# Nanobody edits against a nuclear transport factor 2 family protein

The target was a bacterial nuclear transport factor 2 family protein.

Target sequence: MNHFIQLLEEELLSADVRQSREKMDQFLSADFFEFGSSGKTYDKKSVLENLRQLELKNSQIADFTIVVEEESLVICSYRLLLNSFPHSFRSSVWCNNNDEWQMRFHQASKID

Starting nanobody, numbered sequentially along the chain: QVQLVESGGGSVQAGGSLRLSCAASGVTSDLLYMGWFRQAPGKQREFVAAINIKDDKPYYADSVKGRFTITRDNAKNTMYLQMDSLKPEDTAVYYCNARQLTDTGRGPNYWGQGTQVTVSS

Computed backbone of the complex, before any changes:
Amino acid sequence: MNHFIQLLEEELLSADVRQSREKMDQFLSADFFEFGSSGKTYDKKSVLENLRQLELKNSQIADFTIVVEEESLVICSYRLLLNSFPHSFRSSVWCNNNDEWQMRFHQASKID
Amino acid sequence: QVQLVESGGGSVQAGGSLRLSCAASGVTSDLLYMGWFRQAPGKQREFVAAINIKDDKPYYADSVKGRFTITRDNAKNTMYLQMDSLKPEDTAVYYCNARQLTDTGRGPNYWGQGTQVTVSS
Repeated sequence: MNHFIQLLEEELLSADVRQSREKMDQFLSADFFEFGSSGKTYDKKSVLENLRQLELKNSQIADFTIVVEEESLVICSYRLLLNSFPHSFRSSVWCNNNDEWQMRFHQASKID
Repeated sequence: QVQLVESGGGSVQAGGSLRLSCAASGVTSDLLYMGWFRQAPGKQREFVAAINIKDDKPYYADSVKGRFTITRDNAKNTMYLQMDSLKPEDTAVYYCNARQLTDTGRGPNYWGQGTQVTVSS
């Protein structure tokens, strides 16, 4: 069974969204920031300026879990698979503003 | 303008079933998803189920998983919510929702007028 926030996470992984500044801008809150799997930190500006990326192999979400669910706040976690191989553990904070869910924070940790 | 019309609400006893329908009209562009939300008296509107229009993948709130099934008529912008094993806590006004897809991403949300579902013990 899939949660509604998982739909949004899957949209964020799609090439259609990730290669569009306008679509990415809609998904990220103004104060969004993240810790990448390399240990580097990115804010919304840097994400939007660096939308070009290497061709990613088929991405999938596994073990999607709602950690906290409130009316305007969701914290979730999952594993990211690339070409069916484990890549990273992920966590996200989503906030709802005026019926618009936006990602506030994201963290990736490499899977050894 | 997109208009959403719900039907199929009503009263049932606990353990019973209902099937909600939502027909979308006035759609001049694609939809991103269609879904159901519900609101009980004195509570905030909460997510129930959604279906991604692109691939018909369903999504459910934890409170309804295993009991509710969302489907879509492939020929029309109409979706259904089969509600089985109903409980008194499922009592709420159920709202159909559709999110429009635009060239710039997530477009407007549209909401129906709501249909009452009442589950008695």

All structures and effects on binding described here were predicted by computation, and none was measured in a laboratory.

## CDR2 and the acidic target residues

The first design carried N52L in the binder's CDR2, where the asparagine had formed a hydrogen bond with target E11. The variant was predicted to perform worse against the target than the starting nanobody, which remained the running best. It could not be placed reliably on the target, so its contacts were unknown. A leucine side chain cannot donate a hydrogen bond, and it probably left the E11 carboxylate beside a nonpolar surface.

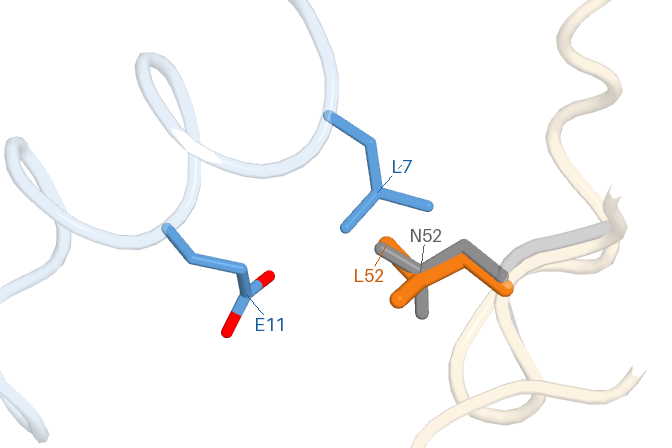
The binder edit N52L is shown with the old side chain in gray, the new one in orange, and target L7 and E11 in blue. Here and below, any dashes link polar atoms that lie close in one sampled model; the text goes by what most predictions agree on, which may be fewer bonds.

The next design combined Y59L in CDR2 with R99Y in CDR3. Binder Y59 had lain against target N2, H3, Q6, L7 and E10 and hydrogen-bonded to E10, while binder R99 had formed a salt bridge with target E100. With both edits made, binding was expected to be poorer. No dependable model of the complex emerged. Losing the tyrosine's broad contact or the arginine's charge could have been responsible, but this design did not separate the two.

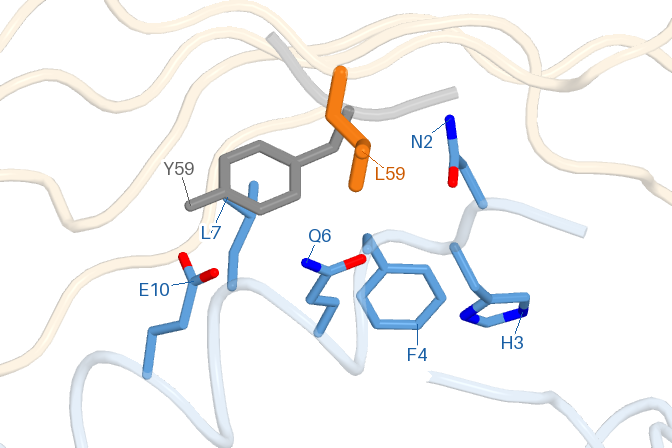
The binder edit Y59L is shown with target N2, H3, F4, Q6, L7 and E10.

K54F replaced a CDR2 lysine that had formed a salt bridge with target E11. The edit left the binder's predicted hold on the target looser than that of the running best. The binding arrangement became uncertain, but a likely cause was that a neutral aromatic ring could not replace the lysine's attraction to this acidic helix.

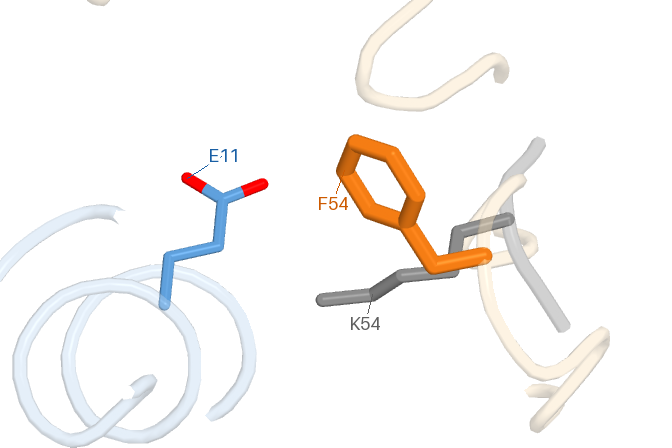
The binder edit K54F is shown with target E11.

## The target's F4 patch and the CDR3 contacts

Y33W and R99N were made together. In the binder's CDR1, Y33 had rested on target F4 and L7, and in CDR3, R99 had paired with target E100. When the variant was compared with the running best, its predicted binding was judged about equivalent, and neither edit was kept.

W33 still covered target F4 and L7, whereas N99 had no persistent partner. Binder F37, D62 and L101 gained contact with target F4, M1 and F27, respectively, while binder Q44 left target E71 and binder T104 stopped packing against target E22. A larger aromatic ring seemed to fit at position 33, although a gain from one edit could have masked a loss from the other.

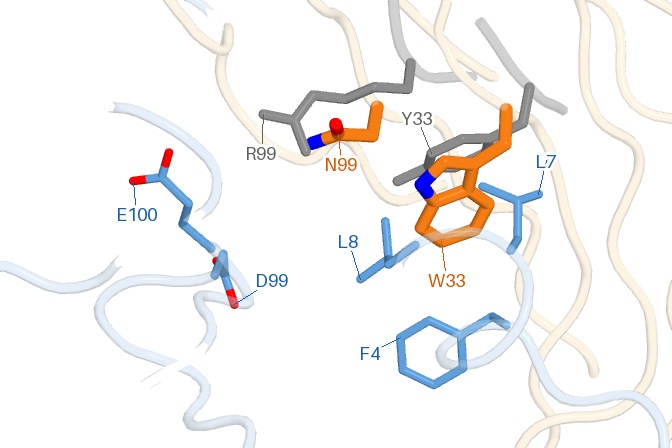
The binder edits Y33W and R99N are shown with target F4, L7, L8, D99 and E100.

T104I changed a CDR3 threonine that had touched target E22 and hydrogen-bonded through its backbone to target Q26. The variant was predicted to perform on par with the running best and was not carried forward. I104 kept the E22 contact but lacked the backbone bond, suggesting that neither that bond nor the threonine hydroxyl was essential.

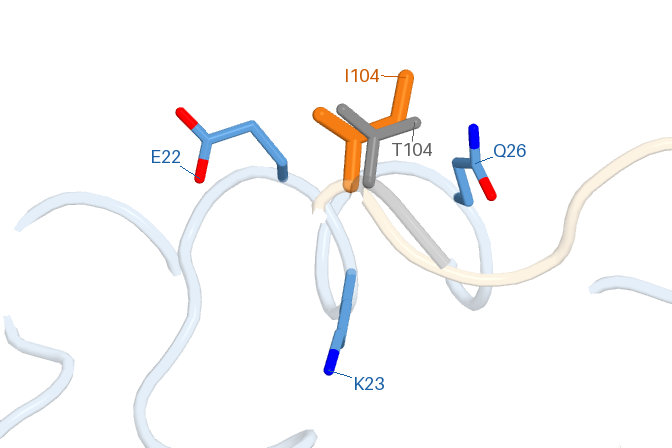
The binder edit T104I is shown with target E22, K23 and Q26.

A50K lengthened a CDR2 residue that had only grazed target F4. With this edit, binding was expected to be poorer, and the starting nanobody remained the running best. The variant's position on the target was unresolved. A long, charged side chain was probably hard to accommodate beside the hydrophobic F4 ring, where alanine had needed little room.

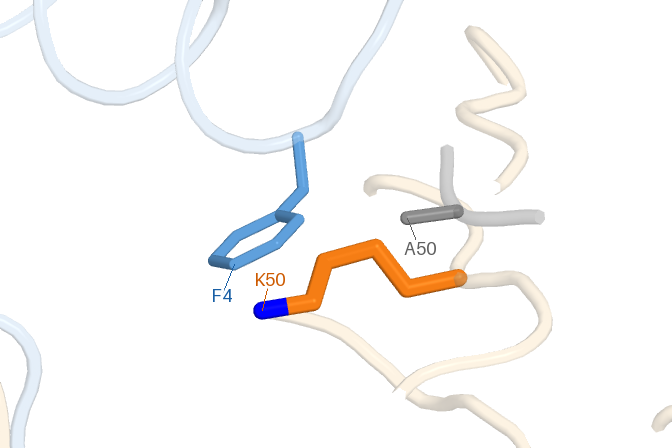
The binder edit A50K is shown with target F4.

N109V altered a CDR3 asparagine that had made marginal contact with target D99. The edit left the binder's predicted hold tighter, and this design became the running best.

V109 itself still only brushed D99. Elsewhere, binder F37 met target F4, binder D62 hydrogen-bonded to the backbone of target M1, and binder K54 moved its salt bridge from target E11 to D16. The hydrogen bonds from binder Q44 to target E71 and from binder N52 to target E11 were lost. The local contact did not explain the gain, although valine's preference for an extended backbone may have steadied the end of CDR3.

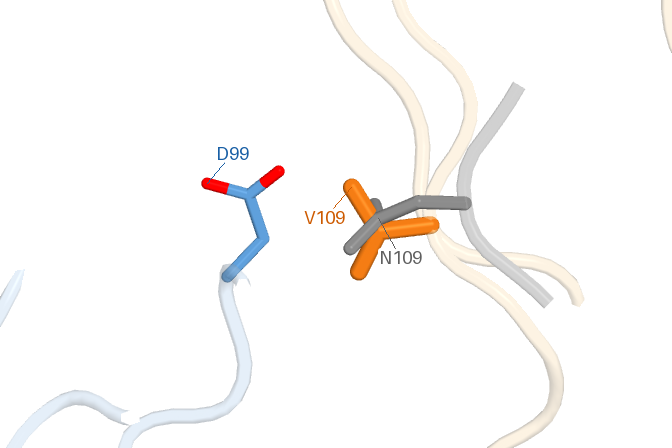
The binder edit N109V is shown with target D99.

## CDR1 and CDR2 along the target's first helix

On the N109V background, L32K replaced a CDR1 leucine that had lightly touched target E11. Against the running best, its predicted binding was judged far worse. No trustworthy placement was obtained. Although lysine could in principle have paired with E11, nearby opposite charge was evidently not enough. The leucine may instead have supported the shape of CDR1 through hydrophobic packing.

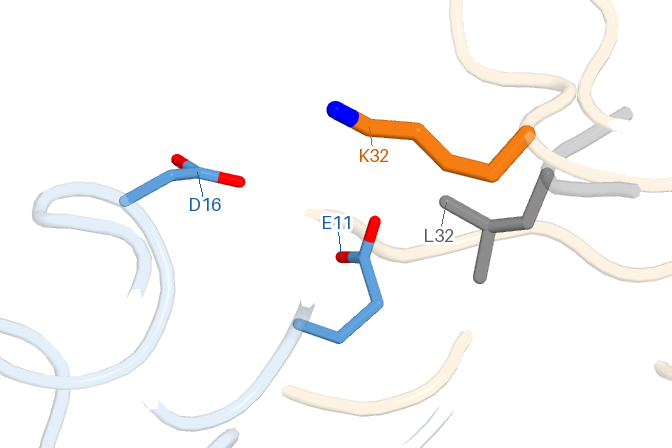
The binder edit L32K is shown with target E11 and D16.

Y59F removed the hydroxyl from the CDR2 tyrosine, which in the running best contacted target N2, Q6, L7 and E10 and hydrogen-bonded to E10. The variant was predicted to perform far worse against the target. Its contacts could not be assigned with confidence. Because phenylalanine preserves the ring, the result pointed to the hydroxyl, and probably its bond to E10, as an important part of the interface.

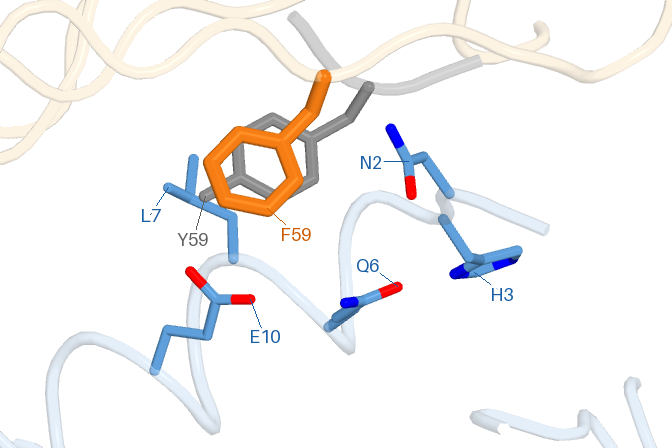
The binder edit Y59F is shown with target N2, H3, Q6, L7 and E10.

Y59N put a small polar residue in place of the same tyrosine, with its packing along the helix and its bond to target E10. With this edit, binding was expected to be far poorer. The complex was again poorly defined. Asparagine can donate a hydrogen bond, but it was probably too short to reach E10 or cover target Q6 and L7, so polarity alone appeared insufficient.

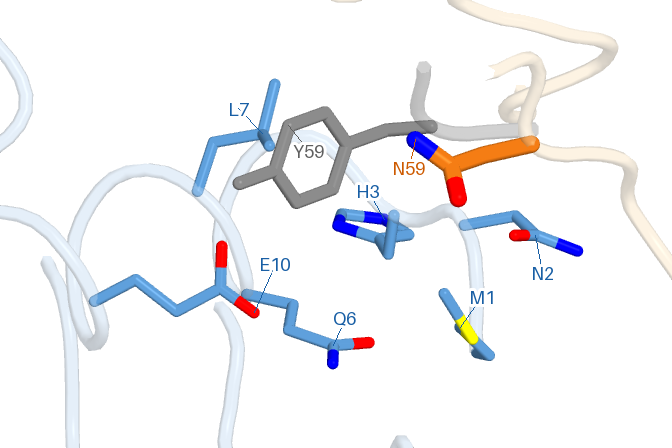
The binder edit Y59N is shown with target M1, N2, H3, Q6, L7 and E10.

Y33S shortened the CDR1 residue that had covered target F4 and L7. The edit left the modelled hold looser, and the N109V design remained the running best. The variant had no well-defined orientation on the target. Unlike the tryptophan tried earlier, serine offered little surface to these hydrophobic side chains, which probably accounted for the loss.

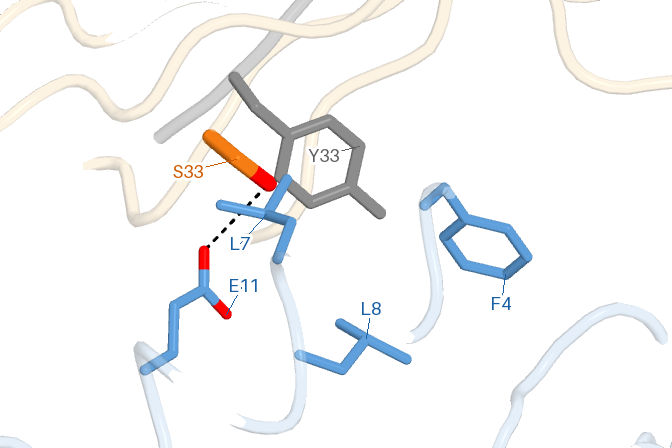
The binder edit Y33S is shown with target F4, L7, L8 and E11.

## The CDR1 and CDR3 margins

The next design paired L32I in CDR1 with D103T in CDR3. Binder L32 had been in slight contact with target E11, and binder D103 had made no lasting contact with the target. Compared with the running best, its predicted binding was judged far better, and both edits were carried forward with N109V.

The binder shifted on the target, with I32 settling against target E11 and T103 just reaching target E22 and K23. Binder N52 regained its hydrogen bond and binder K54 its salt bridge to E11. Binder R99 gained a hydrogen bond to the backbone of target Q26, while binder R106 lost its backbone bond to Q26 and its packing against target F27. Isoleucine may have seated CDR1 more favorably, and removing a negative charge near E22 may have eased repulsion. Neither edit was tested alone, so the credit belonged to the pair.

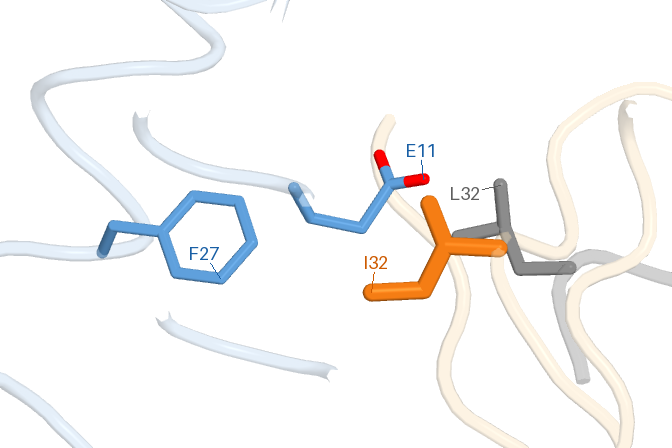
The binder edit L32I is shown with target E11 and F27.

P108N replaced a CDR3 proline that had no consistent contact with the target. The variant was predicted to perform better than the running best and took its place. N108 also made no stable contact, but binder T103 now packed against target K23. The benefit was probably indirect, with release of proline's backbone restriction letting the loop fit the target more closely.

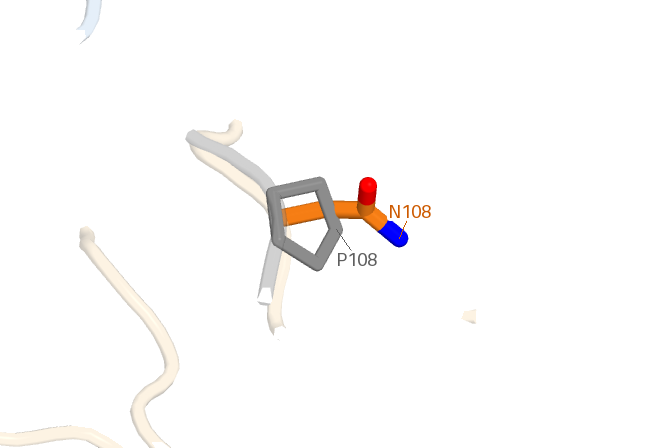
The binder edit P108N is shown, with no target residue near enough to be drawn.

## The helix face around target L7

With N109V, L32I, D103T and P108N in place, Y33E changed the CDR1 tyrosine that lay over target F4 and L7. With this edit, binding was expected to be far poorer. No reliable bound structure was obtained. Glutamate removed the aromatic surface, as serine had, and probably also brought an unfavorable charge to a hydrophobic patch on an acidic helix.

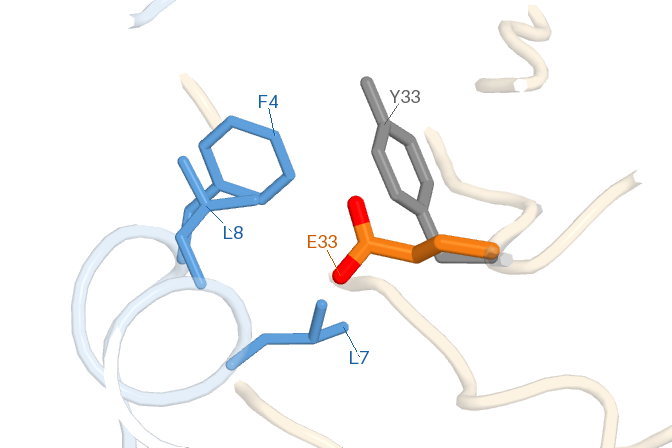
The binder's Y33E variant is shown laid onto the earlier design's pose, with target F4, L7 and L8.

I32F enlarged a CDR1 residue that, in the running best, only skimmed target E11 and F27. The edit left the predicted hold about as it was, and isoleucine was retained. F32 packed against target L7, L8, E11 and F27, so the position seemed to have room for a larger hydrophobic group. The contacts did not explain why this broader packing brought no advantage.

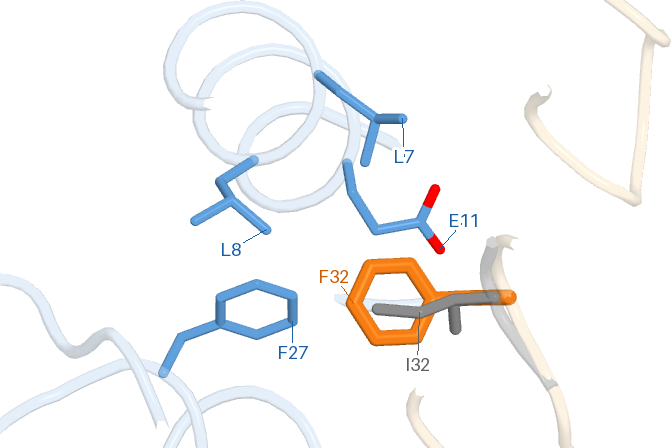
The binder edit I32F is shown with target L7, L8, E11 and F27.

Y59L was then made alone, replacing the CDR2 tyrosine that lay along target Q6, L7 and E10 and hydrogen-bonded to E10. Against the running best, its predicted binding was judged worse, and the edit was dropped.

L59 touched target N2 and Q6 but no longer engaged L7 or E10. Binder Y60 gained a backbone hydrogen bond to target N2. Binder Q44 lost its bond to target E71, which was present again in the running best, and binder T103 and W111 lost their packing against target K23 and D99, respectively. Together with Y59F and Y59N, this suggested that the site needed both the ring's reach and the hydroxyl at its tip.

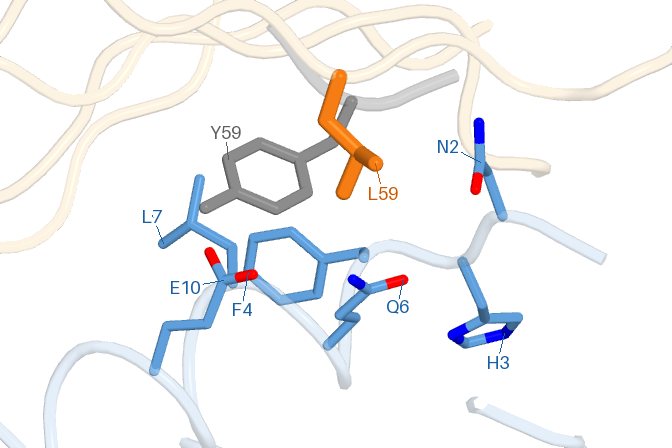
The binder edit Y59L is shown with target N2, H3, F4, Q6, L7 and E10.

## The interface as a whole

The best design overall carried L32I, D103T, P108N and N109V. It was predicted to bind far better than the starting nanobody, and its interface was modelled with confidence.

Final sequence: QVQLVESGGGSVQAGGSLRLSCAASGVTSDLIYMGWFRQAPGKQREFVAAINIKDDKPYYADSVKGRFTITRDNAKNTMYLQMDSLKPEDTAVYYCNARQLTTTGRGNVYWGQGTQVTVSS

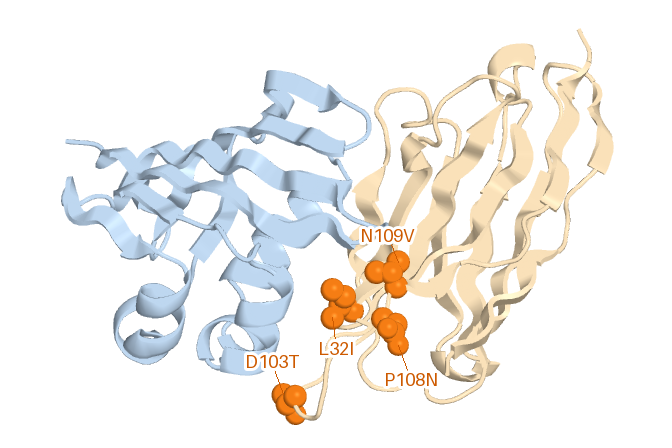
The whole final complex is shown with the target in pale blue, the binder in pale orange, and the side chains that differ from the start as orange spheres.

The predictions favored aromatic cover for the hydrophobic face of the target's first helix. Binder Y33 lay over target F4 and L7, with framework residues F37 and F47 also meeting F4. The neighboring acidic residues were best served by hydrogen-bond donors and positive charges: binder Y59 and K57 at target E10, and binder N52 and K54 at target E11, with K54 also reaching target D16. Binder position 32 suited a hydrophobic side chain, with no evident benefit from extra bulk.

In CDR3, binder R99 and R106 formed salt bridges with target E100, although neither arginine was tested alone. Binder L101 lay against target K23, Q26 and F27, the backbones of binder T102 and G107 hydrogen-bonded to Q26, and binder V109 and framework W111 met target D99. The predictions favored valine at 109, asparagine over proline at 108, and neutral threonine at 103 when paired with isoleucine at 32.

They disfavored lysine at binder positions 32 and 50, a small or acidic residue at 33, nonpolar replacements at 52 and 54, and every substitute tried for tyrosine at 59.